How does a small protein hold on to a surface where oily side chains lie among acids and amides? Covering nonpolar groups is favorable, but covering polar ones strips away their water, a cost that must be repaid with well-placed partners. That is the problem posed by this site on an SseB protein N-terminal domain-containing protein from Kytococcus.

The target sequence, which may be one domain of the protein, is: MDLAMPAPNETDRLHAMTRNRGDQDTITALWKVGFALPRWWFLPAGPEGSVAPAAAEIEGVMMLLGFTSSERARHFAVEQGMIDPEQPADLLAKEPIEIVRGAGDFLTAGIKGVVMDVHISGWFAPFEGLGPMWRRATGTPLD

The binder is a nanobody of 113 residues, and it starts as: DVQLVESGGGLVQPGGSLRLSCAASESISSRIAMAWYRQGPGEQRELVAVITSDGIRIYADSVKGRFTISRDNAKNMVYLLMSNLRPEDTAVYYCNRFNRGPWGQGTQVTVSS

Here is the predicted structure of the unmutated complex.
């Protein structure tokens, strides 16, 4: 009861559609909405002065944990017992393009992809494909 | 407050393995994330691994692929299995609730050729 789910957003509906159809246009529509968000939210990791988005082992694969809202990131941290329900969450915000531009660095660090809203919808992509998806979904270069 | 006692440290050669244990003085809710930290000589304490209430495992980049965190809630235990140990893994290792103090005495791990 006290862990009310965050309100649904458009990425939830689009992700459900990818599970039903799985075609490229539906997948692109999901990522277009995801990349259009002003911020992706992350749990912080690393020492002060060198804080980076947290990665976790998901079914044996290291994945960056991203969230479509600060509320969803906080909900994850509370649900997973990382903070108490009354505590404010210490979160990291990044523009989606920063994550896309950083894909090579993440791969070098052994992080294979990004998963969004892991405790709700859990849509994801490998970092090798993130640049191509950005171009397909937004029509803009990664300069 | 729950008291946590670390054990299982020791002297090991590079490439070796150790399993650290963390025993709680009373039941720790399965809904609380637990973590291992370490502090080397003259260094700040750093997070090594977290296991969440649903068993999601989060690792520092320096130990991923070599260390495995686990928990046994029925026994009030948290473990850190360390393999392919390197001299830079030498530190006092502490377990605690994620992002919580106070700290116990820890258990010393020394990796020496």
């Amino acid at each position: 009861m006290d862990l009310a789910m965050p309100a649904p957003n458009e990425t939830d509906r689009l992700h459900a559609m990818t599970r039903n159809r799985g075609d490229q246009d539906t997948i692109t529509a999901l990522w277009k909405v995801g990349f259009a968000l002003p911020r992706w939210w992350f749990l912080p990791a690393g020492p002060e002065g060198s804080v980076a988005p947290a990665a976790a082992e998901i079914e044996g694969v290291m994945m960056l944990l991203g969230f479509t809202s600060s509320e969803r990131a906080r909900h994850f941290a509370v649900e997973q017992g990382m903070i108490d329900p009354e505590q404010p969450a210490d979160l990291l915000a990044k523009e989606p393009i920063e994550i896309v531009r950083g894909a090579g660095d993440f791969l070098t660090a052994g992080i294979k992809g990004v998963v969004m809203d892991v405790h709700i919808s859990g849509w994801f992509a490998p970092f090798e494909g993130l640049g191509p998806m950005w171009r397909r979904a937004t029509g803009t270069p990664l300069d | 407050d729950v008291q946590l006692v670390e054990s299982g440290g020791g002297l090991v050669q590079p490439g070796g393995s150790l399993r650290l244990s963390c025993a709680a003085s009373e039941s720790i809710s399965s809904r609380i994330a637990m973590a291992w930290y370490r502090q080397g000589p003259g260094e700040q304490r750093e997070l090594v691994a977290v296991i969440t209430s649903d068993g999601i495992r989060i690792y520092a980049d320096s130990v991923k692929g070599r260390f495995t965190i686990s928990r046994d809630n029925a026994k009030n235990m948290v473990y850190l299995l360390m393999s392919n140990l390197r001299p830079e893994d030498t530190a006092v290792y502490y377990c605690n609730r994620f992002n919580r103090g106070p700290w116990g005495q820890g258990t010393q791990v020394t990796v020496s050729s």

Residues are numbered sequentially along each chain, so the nanobody's numbers follow no antibody scheme. All structures here are computed, and every verdict rests on a predicted interface, with no affinity ever measured. The starting design has no reliable modelled position on the target, and it stands as the best design so far until another replaces it.

What happens if the binder takes R31T in CDR1 together with T52S in CDR2? The pair is predicted to be harmful. One substitution removes a long, positive side chain and the other a methyl group, but neither design settles on the target, so contacts cannot explain the difference or assign it to either change. The starting design stays.

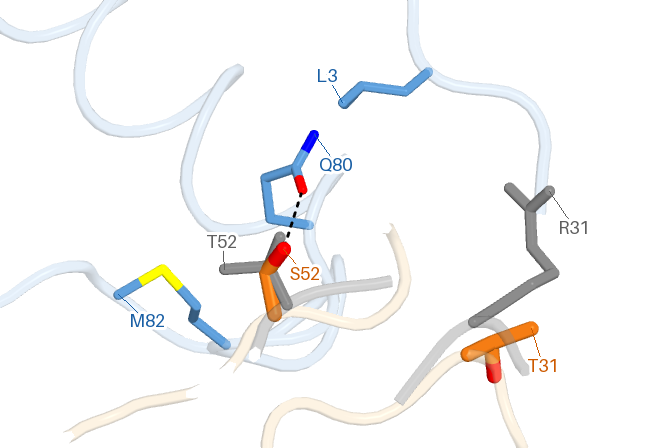
R31T and T52S near target Leu3, Gln80 and Met82, with old side chains in gray, new ones in orange and target residues in blue. Throughout, dashed lines are the polar contacts of just the one model drawn; the discussion ignores those that don't recur across predictions.

Does R100K, in CDR3, make a difference? It is predicted to be harmless, though no help either. Lysine keeps the positive charge on a smaller end group, and the nanobody's placement is as uncertain as before. The substitution is not kept.

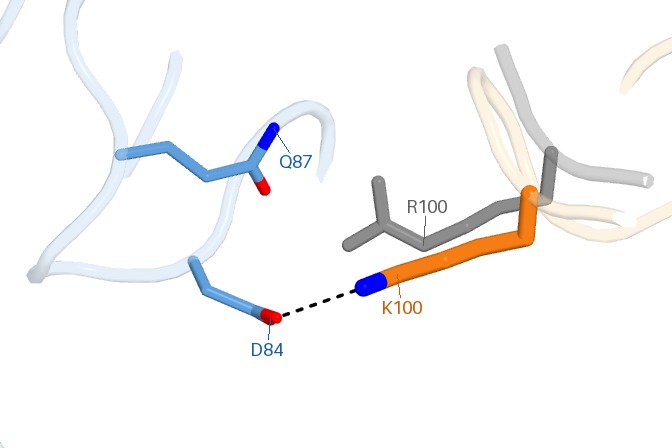
R100K with target Asp84 and Gln87.

And the same exchange in CDR2, R57K? The modelled interaction is essentially unchanged. With no dependable arrangement for either design, this says little about which side chain the position prefers. We continue from the starting design.

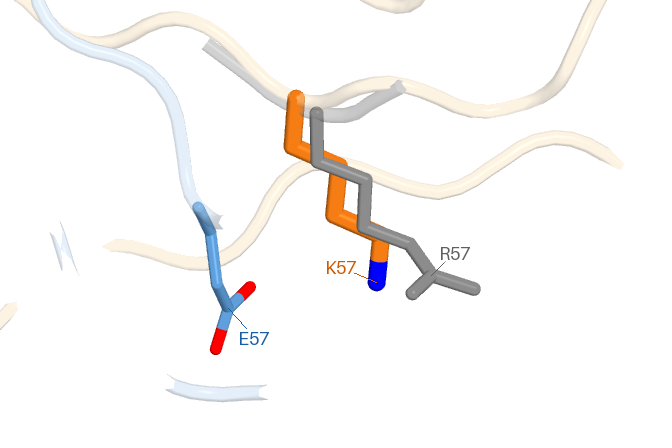
R57K beside target Glu57.

What about I58F, one residue further along CDR2? The modelled interaction gets much stronger. Where the isoleucine design had no settled position, the nanobody now docks, with its Phe58 lying against target Ala54, Ala55, Ala56, Leu65 and Met82. Alanines leave room for a large neighbor, while leucine and methionine offer nonpolar walls, so the broad ring probably anchors the binder by covering this patch. This becomes the best design so far.

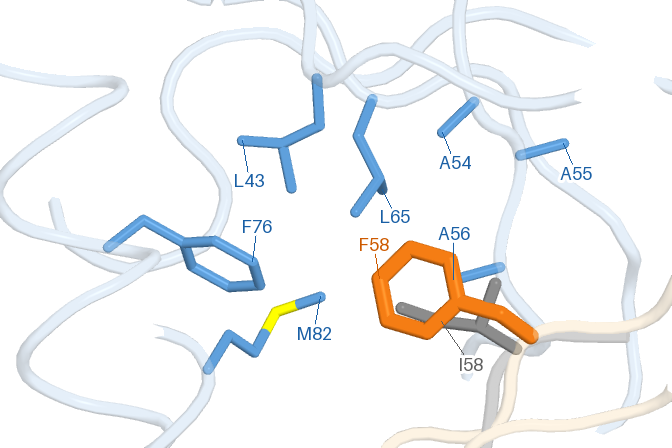
I58F among target Leu43, Ala54, Ala55, Ala56, Leu65, Phe76 and Met82.

How does F58V fare at the same position? It is expected to reduce affinity sharply. The ring's contacts with the target's alanines, Leu65 and Met82 give way to a model with no trustworthy docking. Valine is nonpolar too, but it is short and branches close to the backbone, and presumably cannot span the patch. Phe58 stays.

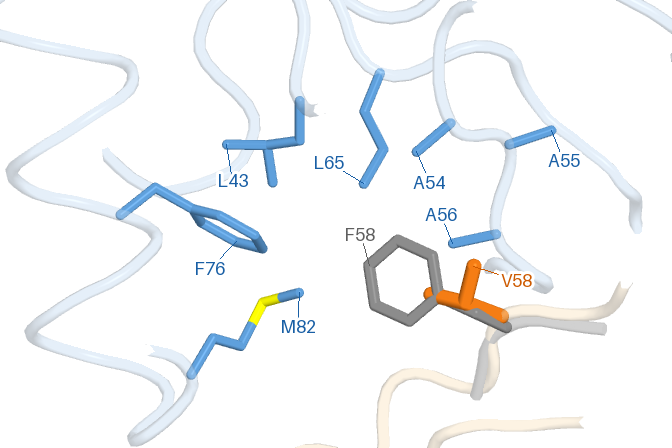
F58V with target Ala54 to Ala56, Leu65, Phe76 and Met82.

Suppose the binder takes R31S and R57Y together: what follows? The pair is predicted to be very harmful. In the best design so far, binder Arg31 only grazes target Met1, Gln80 and Gly81. Binder Arg57 rests against target Glu57, forming a salt bridge with it as well as a hydrogen bond between their backbones. After the substitutions, the complex is no longer well defined. Tyrosine cannot supply the charge for that bridge, but this design alone cannot tell us which change matters. Neither is kept.

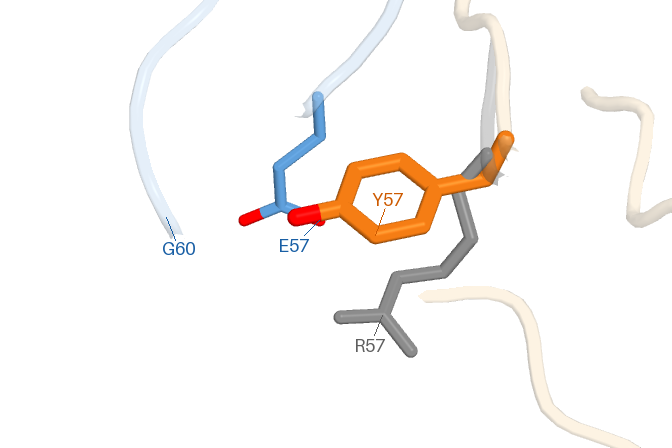
R57Y near target Glu57 and Gly60, with the variant laid onto the earlier design's pose.

What, then, does R31S do alone? The modelled interaction gets far weaker, and again the nanobody has no clear placement. The glancing contacts of Arg31 do not explain so large an effect, although its positive charge may suit an acidic neighborhood. Since this substitution is enough to undo the docking, the previous result cannot be pinned on the tyrosine. Arg31 is retained.

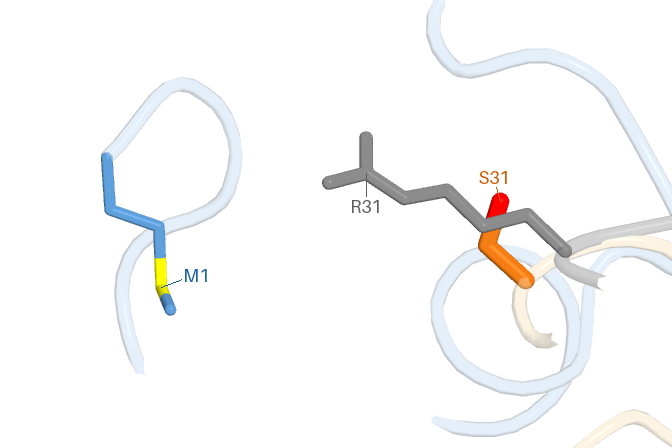
R31S near target Met1.

Now take two neighbors in CDR2: what comes of R57I with F58L? A large reduction in affinity is expected. The binder gives up both the charge that paired with target Glu57 and the ring that covered the nonpolar patch, and no credible docking remains. Either loss could be responsible, and both substitutions are dropped.

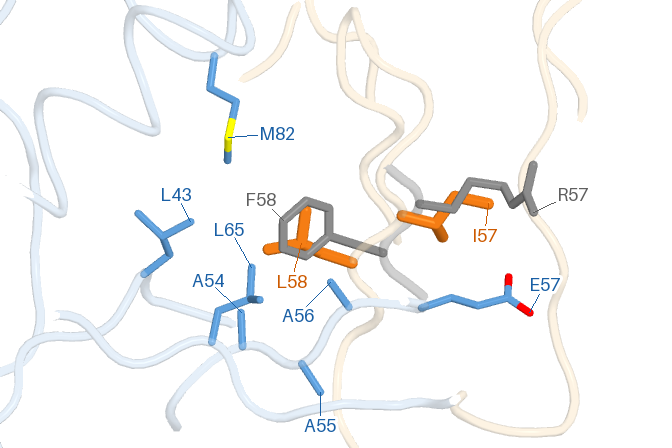
R57I and F58L with target Ala54 to Ala56, Glu57, Leu65 and Met82.

Where does F58L lead by itself? It is predicted to be severely harmful. Even with binder Arg57 in place, the leucine design finds no firm position, so the preceding pair tells us little about isoleucine at 57. Leucine is hydrophobic and longer than valine, which suggests that the patch around target Ala56 and Leu65 favors the size and flat shape of a ring over oiliness alone. Phe58 remains.

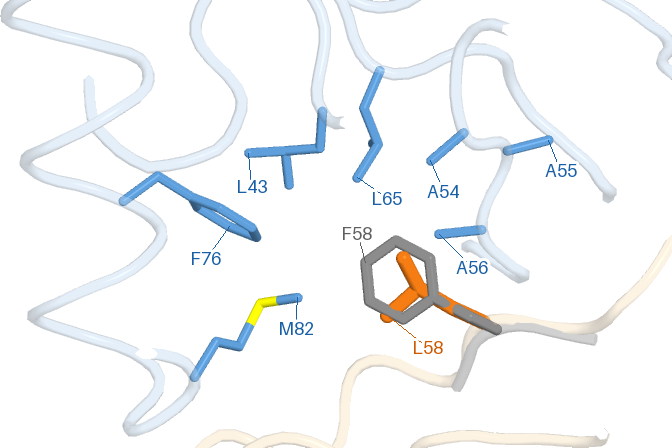
F58L facing target Ala54 to Ala56, Leu65, Phe76 and Met82.

What does the exchange of isomers I56L do in CDR2? The modelled interaction weakens greatly, although the nanobody still docks. Binder Ile56 lies against target Phe76 and Gln80, whereas leucine keeps Phe76, leaves Gln80 and meets Ala56. Moving the branch one carbon outward may spoil the fit against the helix that carries Phe76 and Gln80, but this modest shift in contacts only partly explains the size of the effect. Ile56 is kept.

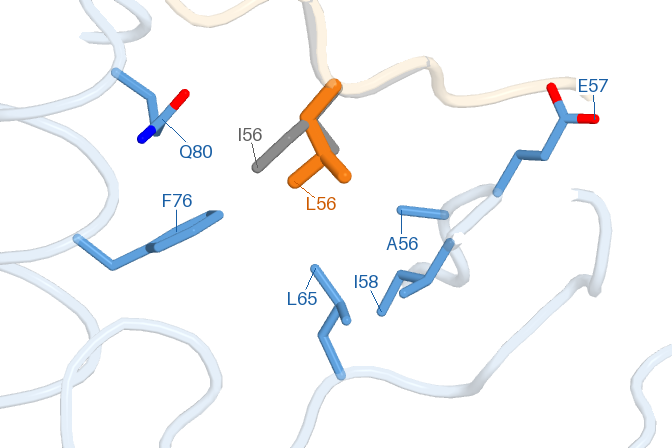
I56L with target Ala56, Glu57, Ile58, Leu65, Phe76 and Gln80.

Turning to CDR3, what is the effect of F98G? It is expected to reduce affinity substantially. Binder Phe98 leans on target Met82, the same flexible, sulfur-containing side chain that binder Phe58 touches, and with glycine the docking becomes uncertain. Removing the ring probably uncovers part of the methionine, and glycine may also loosen the loop. The substitution is discarded.

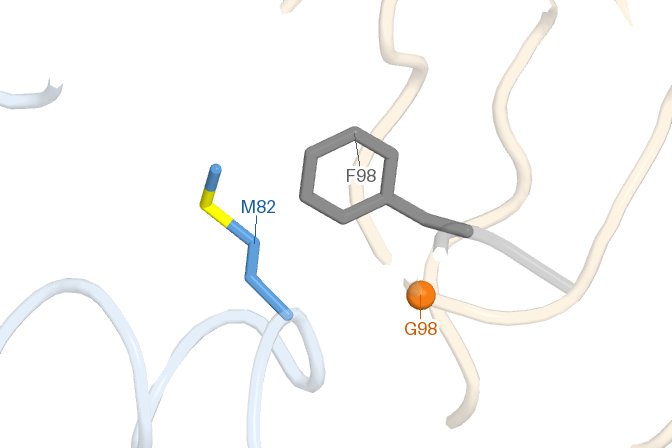
F98G beside target Met82.

And R97N, next door? It is predicted to be strongly harmful. Neither the arginine nor the asparagine makes a lasting contact with the target, yet elsewhere the salt bridge from binder Arg57 to target Glu57 disappears. The effect therefore seems indirect, perhaps through the shape of CDR3 or the loss of positive charge, and the local contacts do not settle it. Arg97 stays.

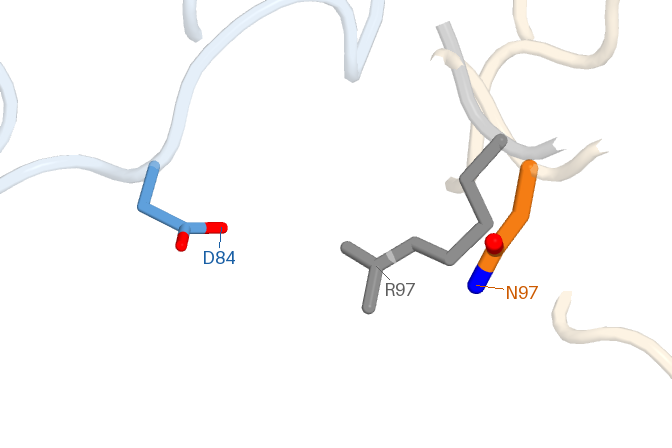
R97N with target Asp84.

Back in CDR2, what happens with S53A? The modelled interaction becomes much stronger. Binder Ser53 forms hydrogen bonds to the backbone of target Glu79 and Gln80. Alanine loses the hydroxyl, but still sits against Gln80 and keeps the hydrogen bond between its own backbone and that residue's. Meanwhile, binder Arg31 gains a hydrogen bond to the backbone of Glu79. One reading is that removing the hydroxyl lets arginine serve this end of the target's helix, so a lost hydrogen bond need not be a net loss. S53A joins I58F in the best design so far.

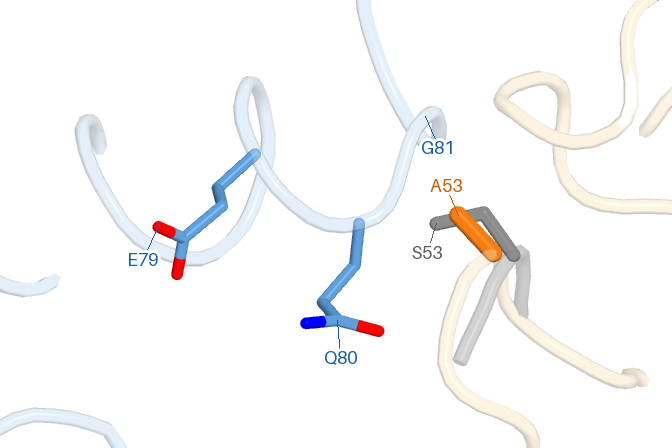
S53A next to target Glu79, Gln80 and Gly81.

What if A53L is combined with R100N? Together they are expected to reduce affinity a great deal. Leucine preserves alanine's contact and backbone hydrogen bond with target Gln80, but binder Arg31 loses its bond to Glu79. In CDR3, Arg100 had a salt bridge to target Asp84, and the neutral, shorter asparagine holds on to nothing. Crowding at 53 and lost charge at 100 are both plausible causes, and we cannot separate them. Neither substitution is carried forward.

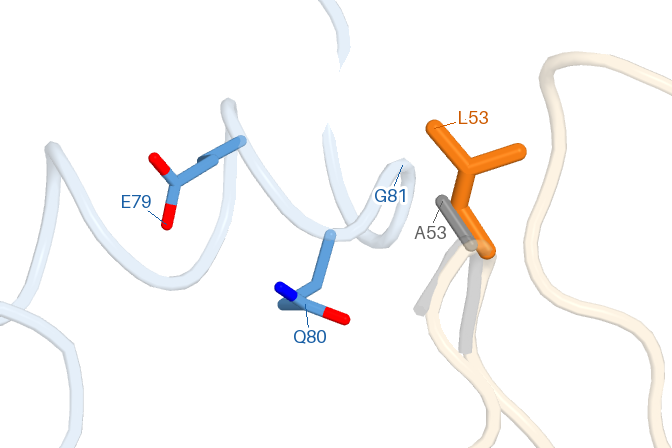
A53L with target Glu79, Gln80 and Gly81.

How does the binder respond to R57P? The modelled interaction gets weaker. In the best design so far, binder Arg57 has its backbone hydrogen bond to target Glu57, though no steady salt bridge. Proline keeps that bond and adds side-chain contact, so the contacts do not account for the decline. Proline may strain the backbone next to Phe58, and it removes a positive charge near an acid. Arg57 is retained.

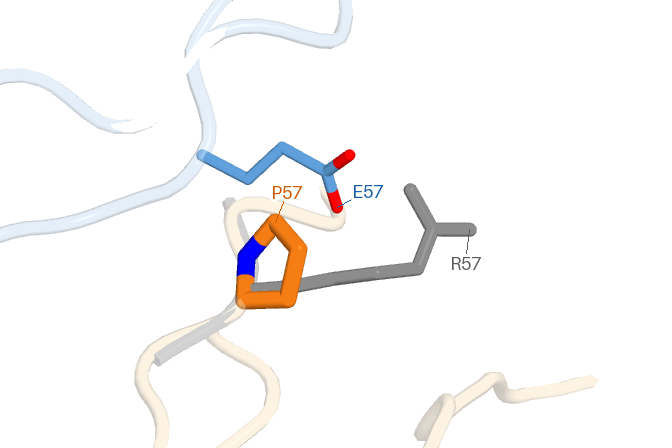
R57P beside target Glu57.

What comes of I32R in CDR1 together with R100K in CDR3? The pair is predicted to be helpful. Binder Ile32 only brushes target Gly81, whereas arginine reaches Asp84 and forms a salt bridge. Lysine at 100 maintains the bridge that arginine made to the same aspartate, which now has positive partners from both loops. The new bridge is a likely reason for the gain, but neither substitution is tested alone in this background, and the earlier R100K design had no settled docking. Both are carried into the best design so far.

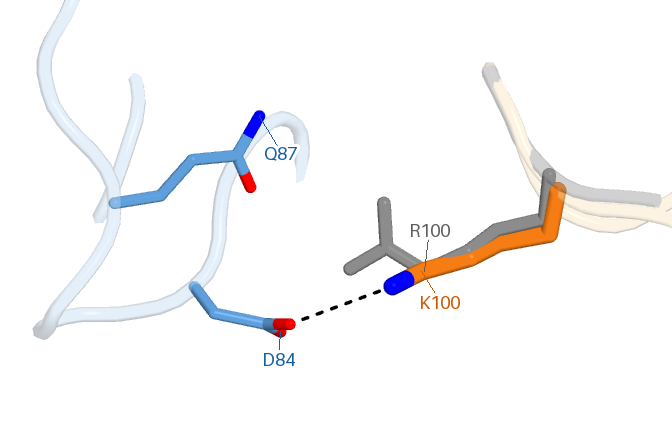
R100K with target Asp84 and Gln87.

With these substitutions in place, what does F58I do? It is expected to reduce affinity markedly. Binder Phe58 touches target Ala54, Ala55, Ala56, Leu65, Phe76 and Met82, and isoleucine keeps only Ala56 and Met82. The nanobody does stay docked, with some rearrangement: its Arg32 gains a hydrogen bond to the backbone of target Gly81, and its framework Lys64 leaves target Met62 to rest on Ala109 and bond to that residue's backbone. These additions apparently cannot make up for the poorly covered patch, so Phe58 is kept.

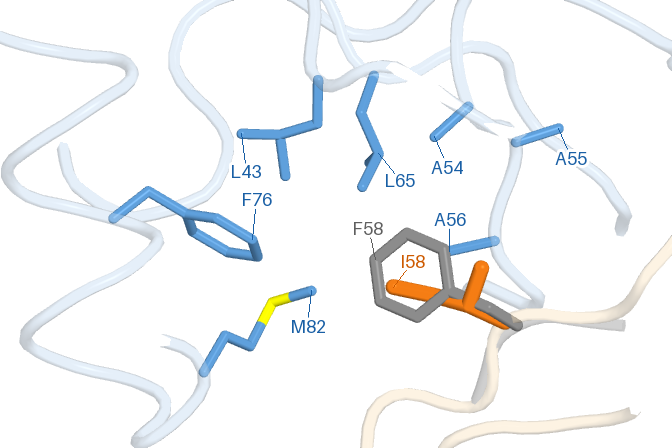
F58I among target Leu43, Ala54 to Ala56, Leu65, Phe76 and Met82.

The best design overall carries I32R, S53A, I58F and R100K. Its modelled interaction is far stronger than that of the starting design, and its interface is predicted with confidence.

Its sequence is: DVQLVESGGGLVQPGGSLRLSCAASESISSRRAMAWYRQGPGEQRELVAVITADGIRFYADSVKGRFTISRDNAKNMVYLLMSNLRPEDTAVYYCNRFNKGPWGQGTQVTVSS

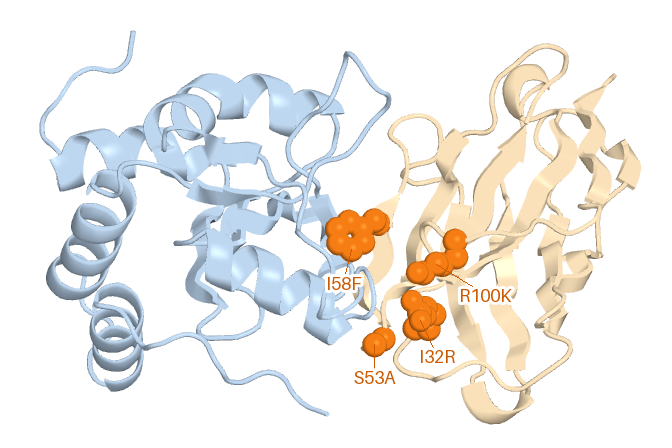
The whole final complex, with the target in pale blue, the binder in pale orange and the side chains that differ from the start as orange spheres.

So what does this target want from a binder? The predictions favor, above all, an aromatic ring at binder position 58, covering target Ala54 to Ala56, Leu65, Phe76 and Met82. Beside it they favor Ile56 against target Phe76 and Phe98 against target Met82. At the end of the target's helix they favor a small alanine at 53, with binder Arg31 bonding to the backbone of Glu79. Binder Thr52 and Asp54 also hydrogen-bond to target Gln80, and Ala33 to the backbone of Gly81, although none is tested alone and Asp54 lies close to the like charge of Glu79.

Around this core, the predictions favor positive side chains facing the target's acids: binder Arg32 and Lys100 at Asp84, and binder Arg57 at Glu57, where the final model shows both a salt bridge and a backbone hydrogen bond. They argue against valine, leucine or isoleucine at 58, leucine at 56, glycine at 98, serine at 31 or 53, and proline at 57. They also favor keeping Arg97, even though it makes no steady contact with the target.